# Designing a minibinder against Arabidopsis immune-associated nucleotide-binding protein 2

The binder covers a surface of immune-associated nucleotide-binding protein 2 from Arabidopsis thaliana that spans a strand, nearby loops and helical segments, and exposes both nonpolar and charged side chains. The binder has 78 residues and faces this surface with its first and third helices. All structures and binding outcomes described here come from computation rather than measurement.

Target sequence: MGTSVSKPVSDDKKKGTSVSKPVKNIVLVGRSVNGICTTGNNILGQNKFGSEGAFMHCQMYSTTTPDGQMINVIKTPGMFDLSVSEDYISKEIINCLTLAEEGVHAVLFVLSMKNRITQEEEYALNTLQRIFGSKILEYLIFLLIDGEKFEAKEFEDYFPECCPEFLMRVLRFCNGRKVLFNNMTNDEGVKAEQVNQVMAHVAAISKKNDEKPYTEDMYRNIKVNTFFSLIAFI

Starting binder sequence: SEKVRLEKENLIRLSERLLRKIERELGDAEDLIRRIKRAIERARRTDDEEEIARLDEEFSRIAEETMEEKERRERERQ

Co-folded model of the target and the binder:
Amino acid sequence: MGTSVSKPVSDDKKKGTSVSKPVKNIVLVGRSVNGICTTGNNILGQNKFGSEGAFMHCQMYSTTTPDGQMINVIKTPGMFDLSVSEDYISKEIINCLTLAEEGVHAVLFVLSMKNRITQEEEYALNTLQRIFGSKILEYLIFLLIDGEKFEAKEFEDYFPECCPEFLMRVLRFCNGRKVLFNNMTNDEGVKAEQVNQVMAHVAAISKKNDEKPYTEDMYRNIKVNTFFSLIAFI
Amino acid sequence: SEKVRLEKENLIRLSERLLRKIERELGDAEDLIRRIKRAIERARRTDDEEEIARLDEEFSRIAEETMEEKERRERERQ
Repeated sequence: MGTSVSKPVSDDKKKGTSVSKPVKNIVLVGRSVNGICTTGNNILGQNKFGSEGAFMHCQMYSTTTPDGQMINVIKTPGMFDLSVSEDYISKEIINCLTLAEEGVHAVLFVLSMKNRITQEEEYALNTLQRIFGSKILEYLIFLLIDGEKFEAKEFEDYFPECCPEFLMRVLRFCNGRKVLFNNMTNDEGVKAEQVNQVMAHVAAISKKNDEKPYTEDMYRNIKVNTFFSLIAFI
Repeated sequence: SEKVRLEKENLIRLSERLLRKIERELGDAEDLIRRIKRAIERARRTDDEEEIARLDEEFSRIAEETMEEKERRERERQ
């Protein structure tokens, strides 16, 4: 490793002592009304995603995080909303998996703290699990937006009291992975720190899974298992 | 319009990534490669929203066929 730095200084690549990190694919999911575009833009550090209703497909932009990790940020459309057709969901899953070459390294489920967490959020979370199976929960991080009325310490004390039982069950399965994510801040230090918190969870997920992302093969296996499960209910 | 331009750009990006996947994993799948290459060429030329929608549907079909062909080849190896 150290011997590679003996190359001539005319190397065109940005060098340091770094090992080239593979690109990580980060997928944003949730209800279309929960500020997914703004959240994606704050993770990118750029205004690339437009308004929620303007684009009906998975959309990807790339950036390098403050800690030097290259990522693809994949924003899903409103396919987790109520009354969305299965054909539309199926098409956008294929798009998501095509954009996420070699697999999905983390799924960021965006939840708003502005209002009570309702059955509509439960439906969105259930839809995620139905589509991708419970295996997806090993890659899940909750991003909690619109919580700026809470101080970070105060939030940790009160969050279990605000959290409906379905969310607590999933959080326990996800080893409590959540980030209080402030979309309204203009403080560049806060912006960088909250992205670093997300990336710390992404790194922990990768380590726990031996660097294996959620793959297309895992998705195909879930489709087969779901079919057999439906037969068992009949 | 801005919406049409974004849809076109996104379709081209998706299609180019799918082409790369096919070439890497199913390198002798000439029919899939030809179809996706044609779809990319047509997407670059058009500003017609209905044609972009038709090309998006064709992309989805090619992507599904790619997944099915990969699975078929894996079964034949076993």

## 1. Glu57 to Thr, Ser60 to Asp and Ala63 to Asp

All three edits lie in binder helix 3, where Glu57 and Ser60 graze target Lys91, and Ala63 grazes target Ile94 and Thr98. Together they are predicted to destabilize the complex, so the starting design remains the running best.

Asp60 forms a salt bridge with target Lys91, but binder Asn10 loses its hydrogen bond to the target backbone and binder Phe59 leaves target Thr98. Placing charged Asp63 beside nonpolar Ile94 may be costly, although no edit can be blamed individually.

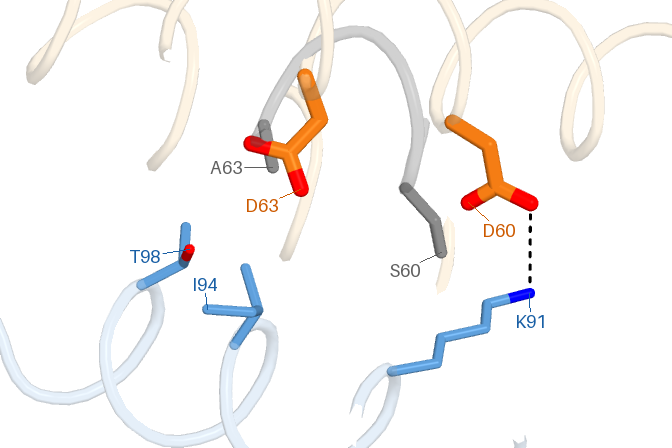
Ser60 to Asp and Ala63 to Asp, with old side chains in gray, new ones in orange, and target Lys91, Ile94 and Thr98 in blue. These views use one predicted model apiece and draw its polar contacts as dashes; the discussion ignores those that don't recur across predictions.

## 2. Glu64 to Ile

Binder Glu64, in helix 3, has no lasting contact with the target. In summary, the prediction for Ile is a neutral change, and the edit is not kept.

Ile64 rests against target Phe227 and Ile231, while contacts with target Phe55 and Arg220 are lost elsewhere. These gains and losses may cancel.

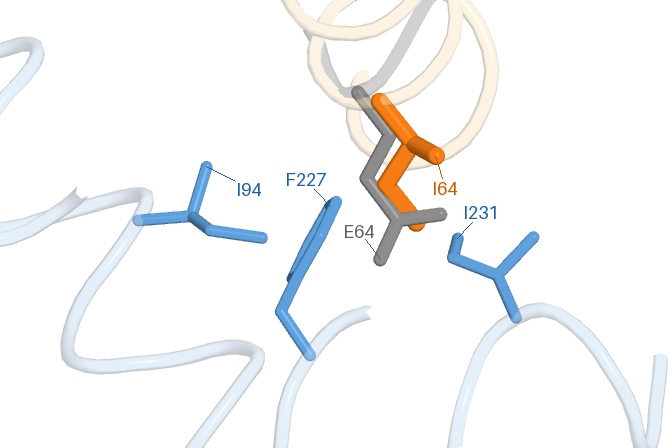
Glu64 to Ile, with target Ile94, Phe227 and Ile231.

## 3. Leu14 to Gln

Binder Leu14, in helix 1, nestles against target Asn95, Thr98 and Leu99. With Gln on the binder, predicted affinity falls far below that of the running best.

The mutant cannot be placed reliably on the target. A polar amide is probably a poor substitute for leucine against the nonpolar parts of Thr98 and Leu99.

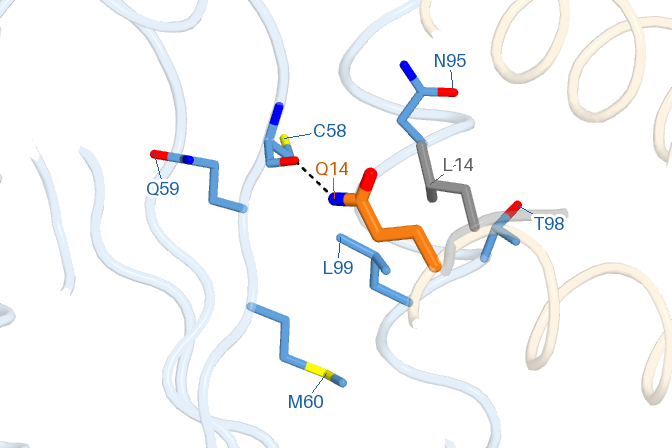
Leu14 to Gln, with target residues including Asn95, Thr98 and Leu99.

## 4. Leu6 to Ile

Binder Leu6, in helix 1, lies against target Phe55. When Ile is introduced, the modelled complex is essentially no different in strength, and Leu stays.

Ile6 meets the same aromatic ring, which suggests that either aliphatic shape serves here.

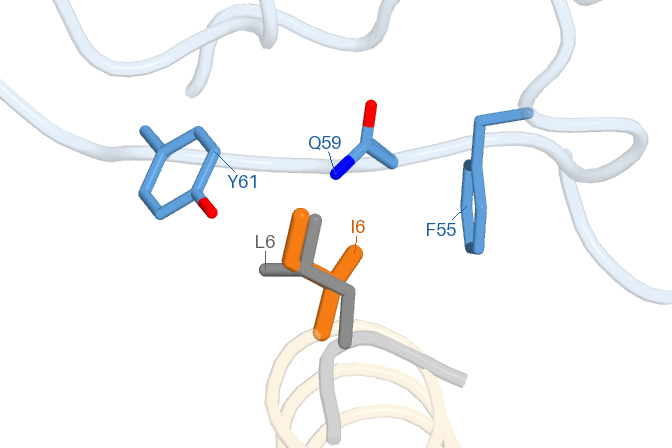
Leu6 to Ile, with target Phe55, Gln59 and Tyr61.

## 5. Ala39 to Leu

Binder Ala39 sits in helix 2 and makes no persistent target contact. The edit is predicted to stabilize the complex, and this mutant becomes the running best.

Leu39 does not engage the target either, so contacts do not explain the gain. An effect on the binder's own helical packing is possible.

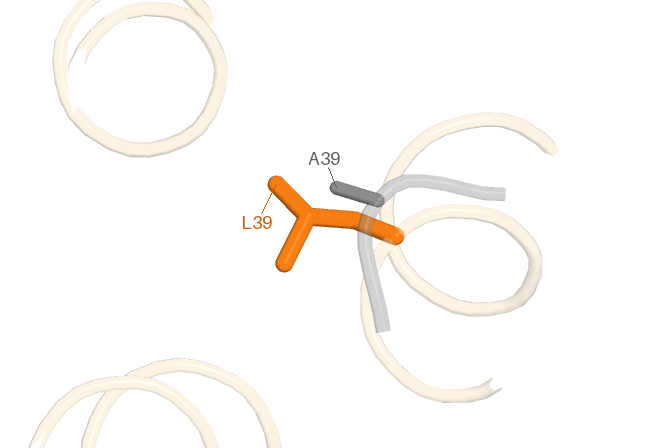
Ala39 to Leu, with no target residue near enough to draw.

## 6. Arg17 to Glu

Binder Arg17, in helix 1, lies across target Met60, Leu99 and Glu101, hydrogen bonding to the Leu99 backbone and forming a salt bridge with Glu101. The computed result for Glu is a large setback, and Arg is retained.

No dependable binding arrangement emerges. The likely reason is that Glu cannot donate the hydrogen bond and would repel Glu101.

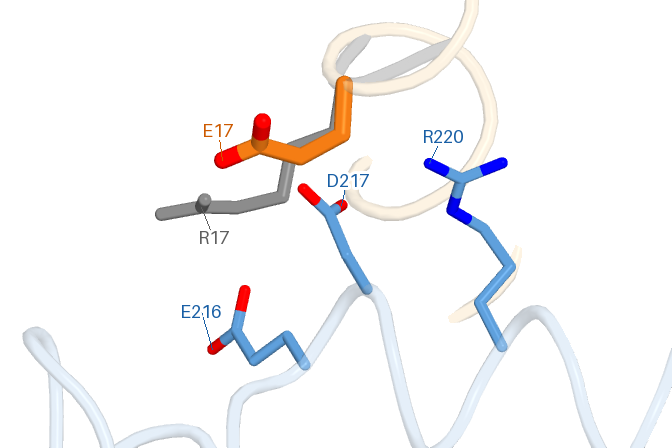
Arg17 to Glu, with the previous binder overlaid on the mutant's pose beside target Glu216, Asp217 and Arg220.

## 7. Glu2 to His, Asp56 to Tyr and Glu71 to Asp

In binder helix 1, Glu2 touches the like-charged target Glu52. In helix 3, Asp56 forms a salt bridge with target Lys91, and Glu71 only brushes target Arg220 in the running best. With these edits, predicted affinity increases greatly, and all three are carried forward.

His2 keeps the Glu52 contact without the charge conflict, Tyr56 leans on target His57, and Asp71 forms a salt bridge with Arg220. Binder Ser60 also settles against Lys91. Reduced repulsion, aromatic packing and better charge pairing may each contribute, but this mutant does not separate them.

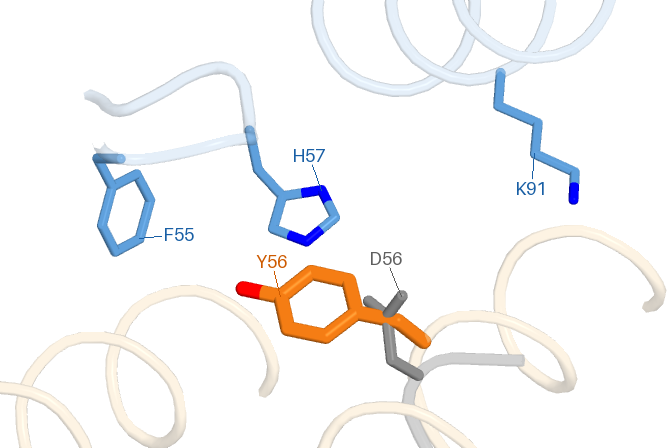
Asp56 to Tyr, with target Phe55, His57 and Lys91.

## 8. Asn10 to Leu

Binder Asn10, in helix 1, touches target Phe55 and hydrogen bonds to the backbone of target Cys58. When Leu is introduced, the complex is predicted to be far weaker, so Asn stays.

The mutant's position on the target is uncertain. Leu is similar in size but lacks the amide, suggesting that the hydrogen bond helps anchor helix 1.

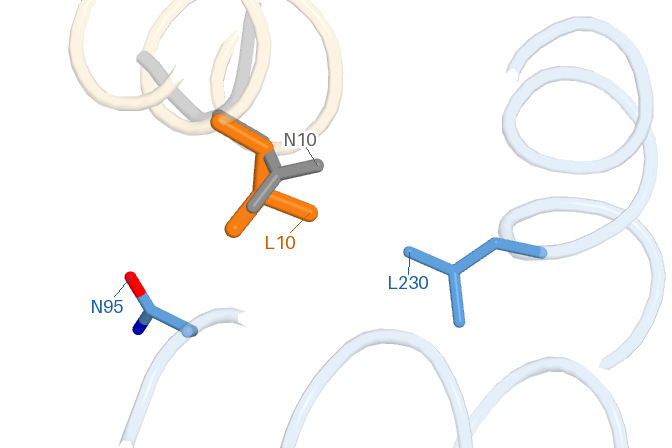
Asn10 to Leu, with the previous binder overlaid on the mutant's pose beside target Asn95 and Leu230.

## 9. Arg13 to Met

Binder Arg13, in helix 1, contacts target Met60 and Leu99 and hydrogen bonds to the Met60 backbone. The edit stabilizes the modelled complex and joins the running best.

Met13 gives up the hydrogen bond but preserves the packing. A flexible, uncharged side chain probably suits these nonpolar neighbours because it avoids the cost of partly burying a charge.

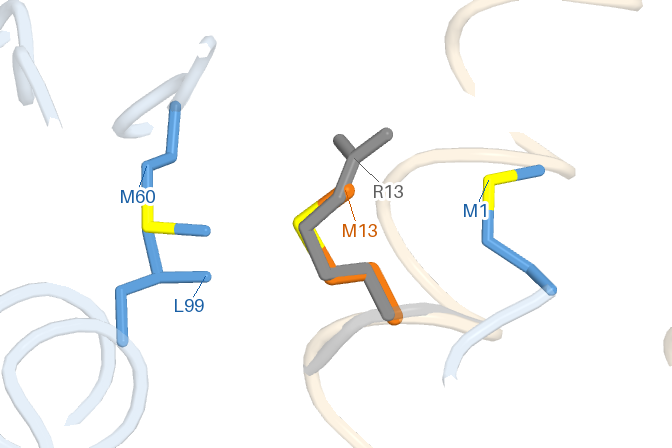
Arg13 to Met, with target Met1, Met60 and Leu99.

## 10. Lys70 to Gln

Binder Lys70, in helix 3, forms salt bridges with target Glu216 and Asp217 but also lies against positively charged target Arg220. The change to Gln is computed to be about neutral, and Lys remains.

Gln70 loses the salt bridges and hydrogen bonds to Arg220. That bond and the relief of repulsion plausibly offset the lost attraction.

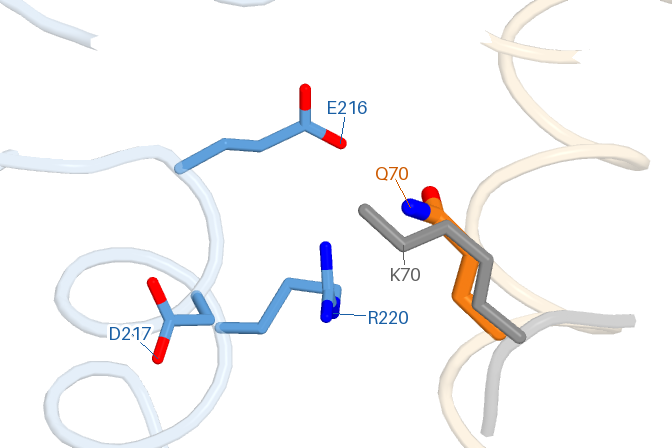
Lys70 to Gln, with target Glu216, Asp217 and Arg220.

## 11. Leu14 to Ser

Binder Leu14 still sits against target Asn95, Thr98 and Leu99. With Ser there, expected affinity decreases sharply relative to the running best.

Ser14 scarcely reaches these residues, and binder Met13 and Phe59 lose their packing with target Leu99 and Thr98, respectively. Taken with the Gln mutant, this points to a need for nonpolar bulk at position 14.

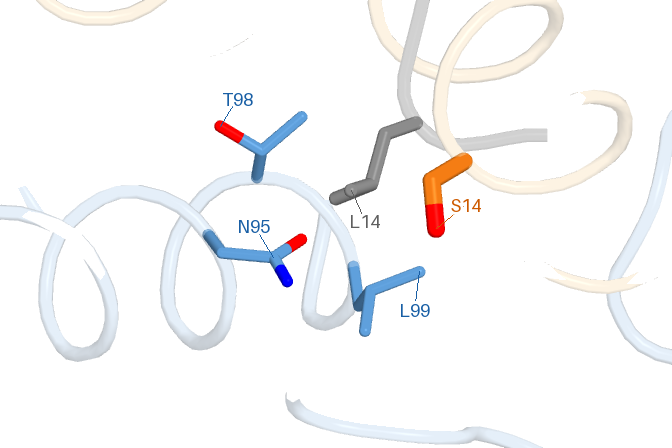
Leu14 to Ser, with target Asn95, Thr98 and Leu99.

## 12. Lys21 to Asn

Binder Lys21, in helix 1, lies alongside target Glu216 and forms a salt bridge with it. When Asn is introduced, the predicted complex is weaker, and the edit is dropped.

Asn21 makes only marginal contact with Glu216. It apparently lacks the reach and positive charge that this partner favors.

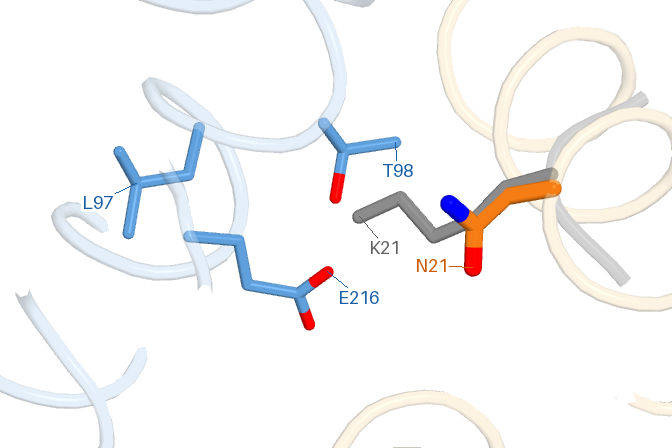
Lys21 to Asn, with target Leu97, Thr98 and Glu216.

## 13. His2 to Asp, Lys3 to Val and Asp71 to Glu

Binder His2 and Lys3, early in helix 1, both touch target Glu52, while Asp71 in helix 3 pairs with target Arg220. The edits are predicted to destabilize the complex severely, and none is kept.

The mutant has no trustworthy placement. Adding an acid and removing a base near Glu52 could create repulsion, but the individual effects are unresolved here.

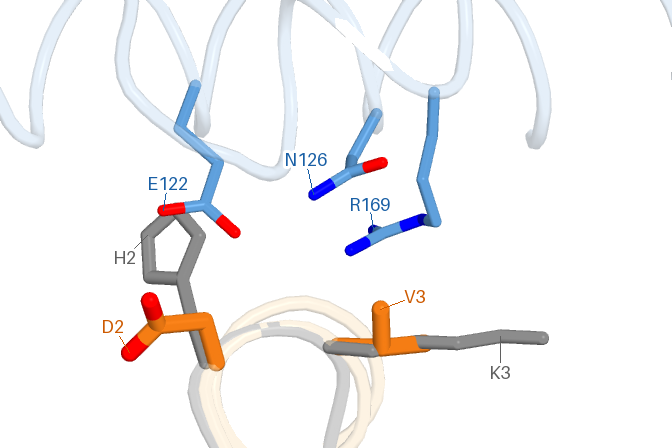
His2 to Asp and Lys3 to Val, with the previous binder overlaid on the mutant's pose beside target Glu122, Asn126 and Arg169.

## 14. Asp71 to Glu

This mutant changes only binder Asp71, the salt-bridge partner of target Arg220. The prediction is a slight setback, so Asp stays.

Glu71 merely skims target Arg220 and Val224, suggesting that the shorter Asp positions its charge better. The small effect implies that this edit alone explains little of the large loss in mutant 13, and its reverse only part of the gain in mutant 7.

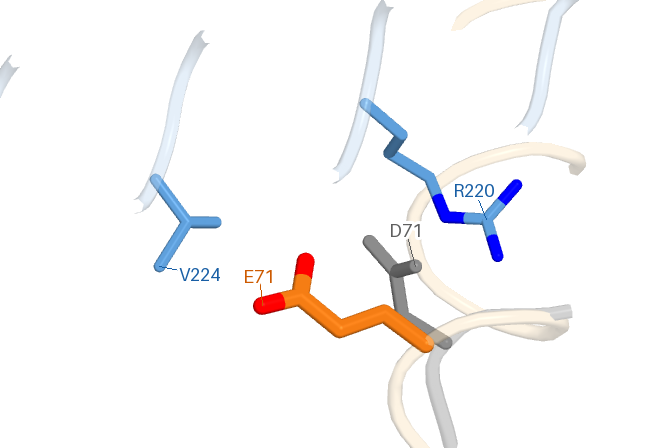
Asp71 to Glu, with target Arg220 and Val224.

## The final design and what the target favors

The best design overall is mutant 9, which is predicted to bind far better than the start and has a confidently modelled interface. It carries Glu2 to His, Arg13 to Met, Ala39 to Leu, Asp56 to Tyr and Glu71 to Asp.

Final binder sequence: SHKVRLEKENLIMLSERLLRKIERELGDAEDLIRRIKRLIERARRTDDEEEIARLYEEFSRIAEETMEEKDRRERERQ

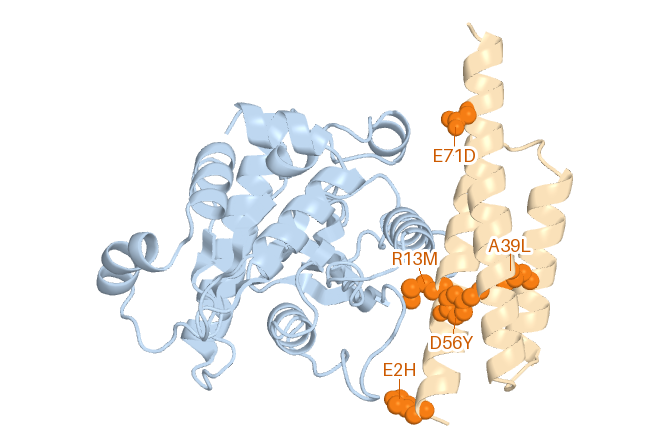
The final complex, with the target in pale blue, the binder in pale orange and side chains that differ from the start as orange spheres.

The predictions favor an interface carried by binder helix 1: a hydrogen-bonding Asn10 at the target Cys58 backbone, nonpolar Met13 and Leu14 around target Leu99, and long, positive Arg17 and Lys21 facing target Glu101 and Glu216. In helix 3, they slightly prefer Asp to Glu at position 71, opposite target Arg220. Binder His2 and Tyr56 are supported only as part of a group, and Leu39 helps without a steady target contact. Binder positions 6, 64 and 70 tolerate the alternatives tried.

On the binder, the predictions argue against polar residues at 14, an acid at 17, loss of the amide at 10 and a short neutral residue at 21. More tentatively, they disfavor adding negative charge near target Glu52 or Ile94.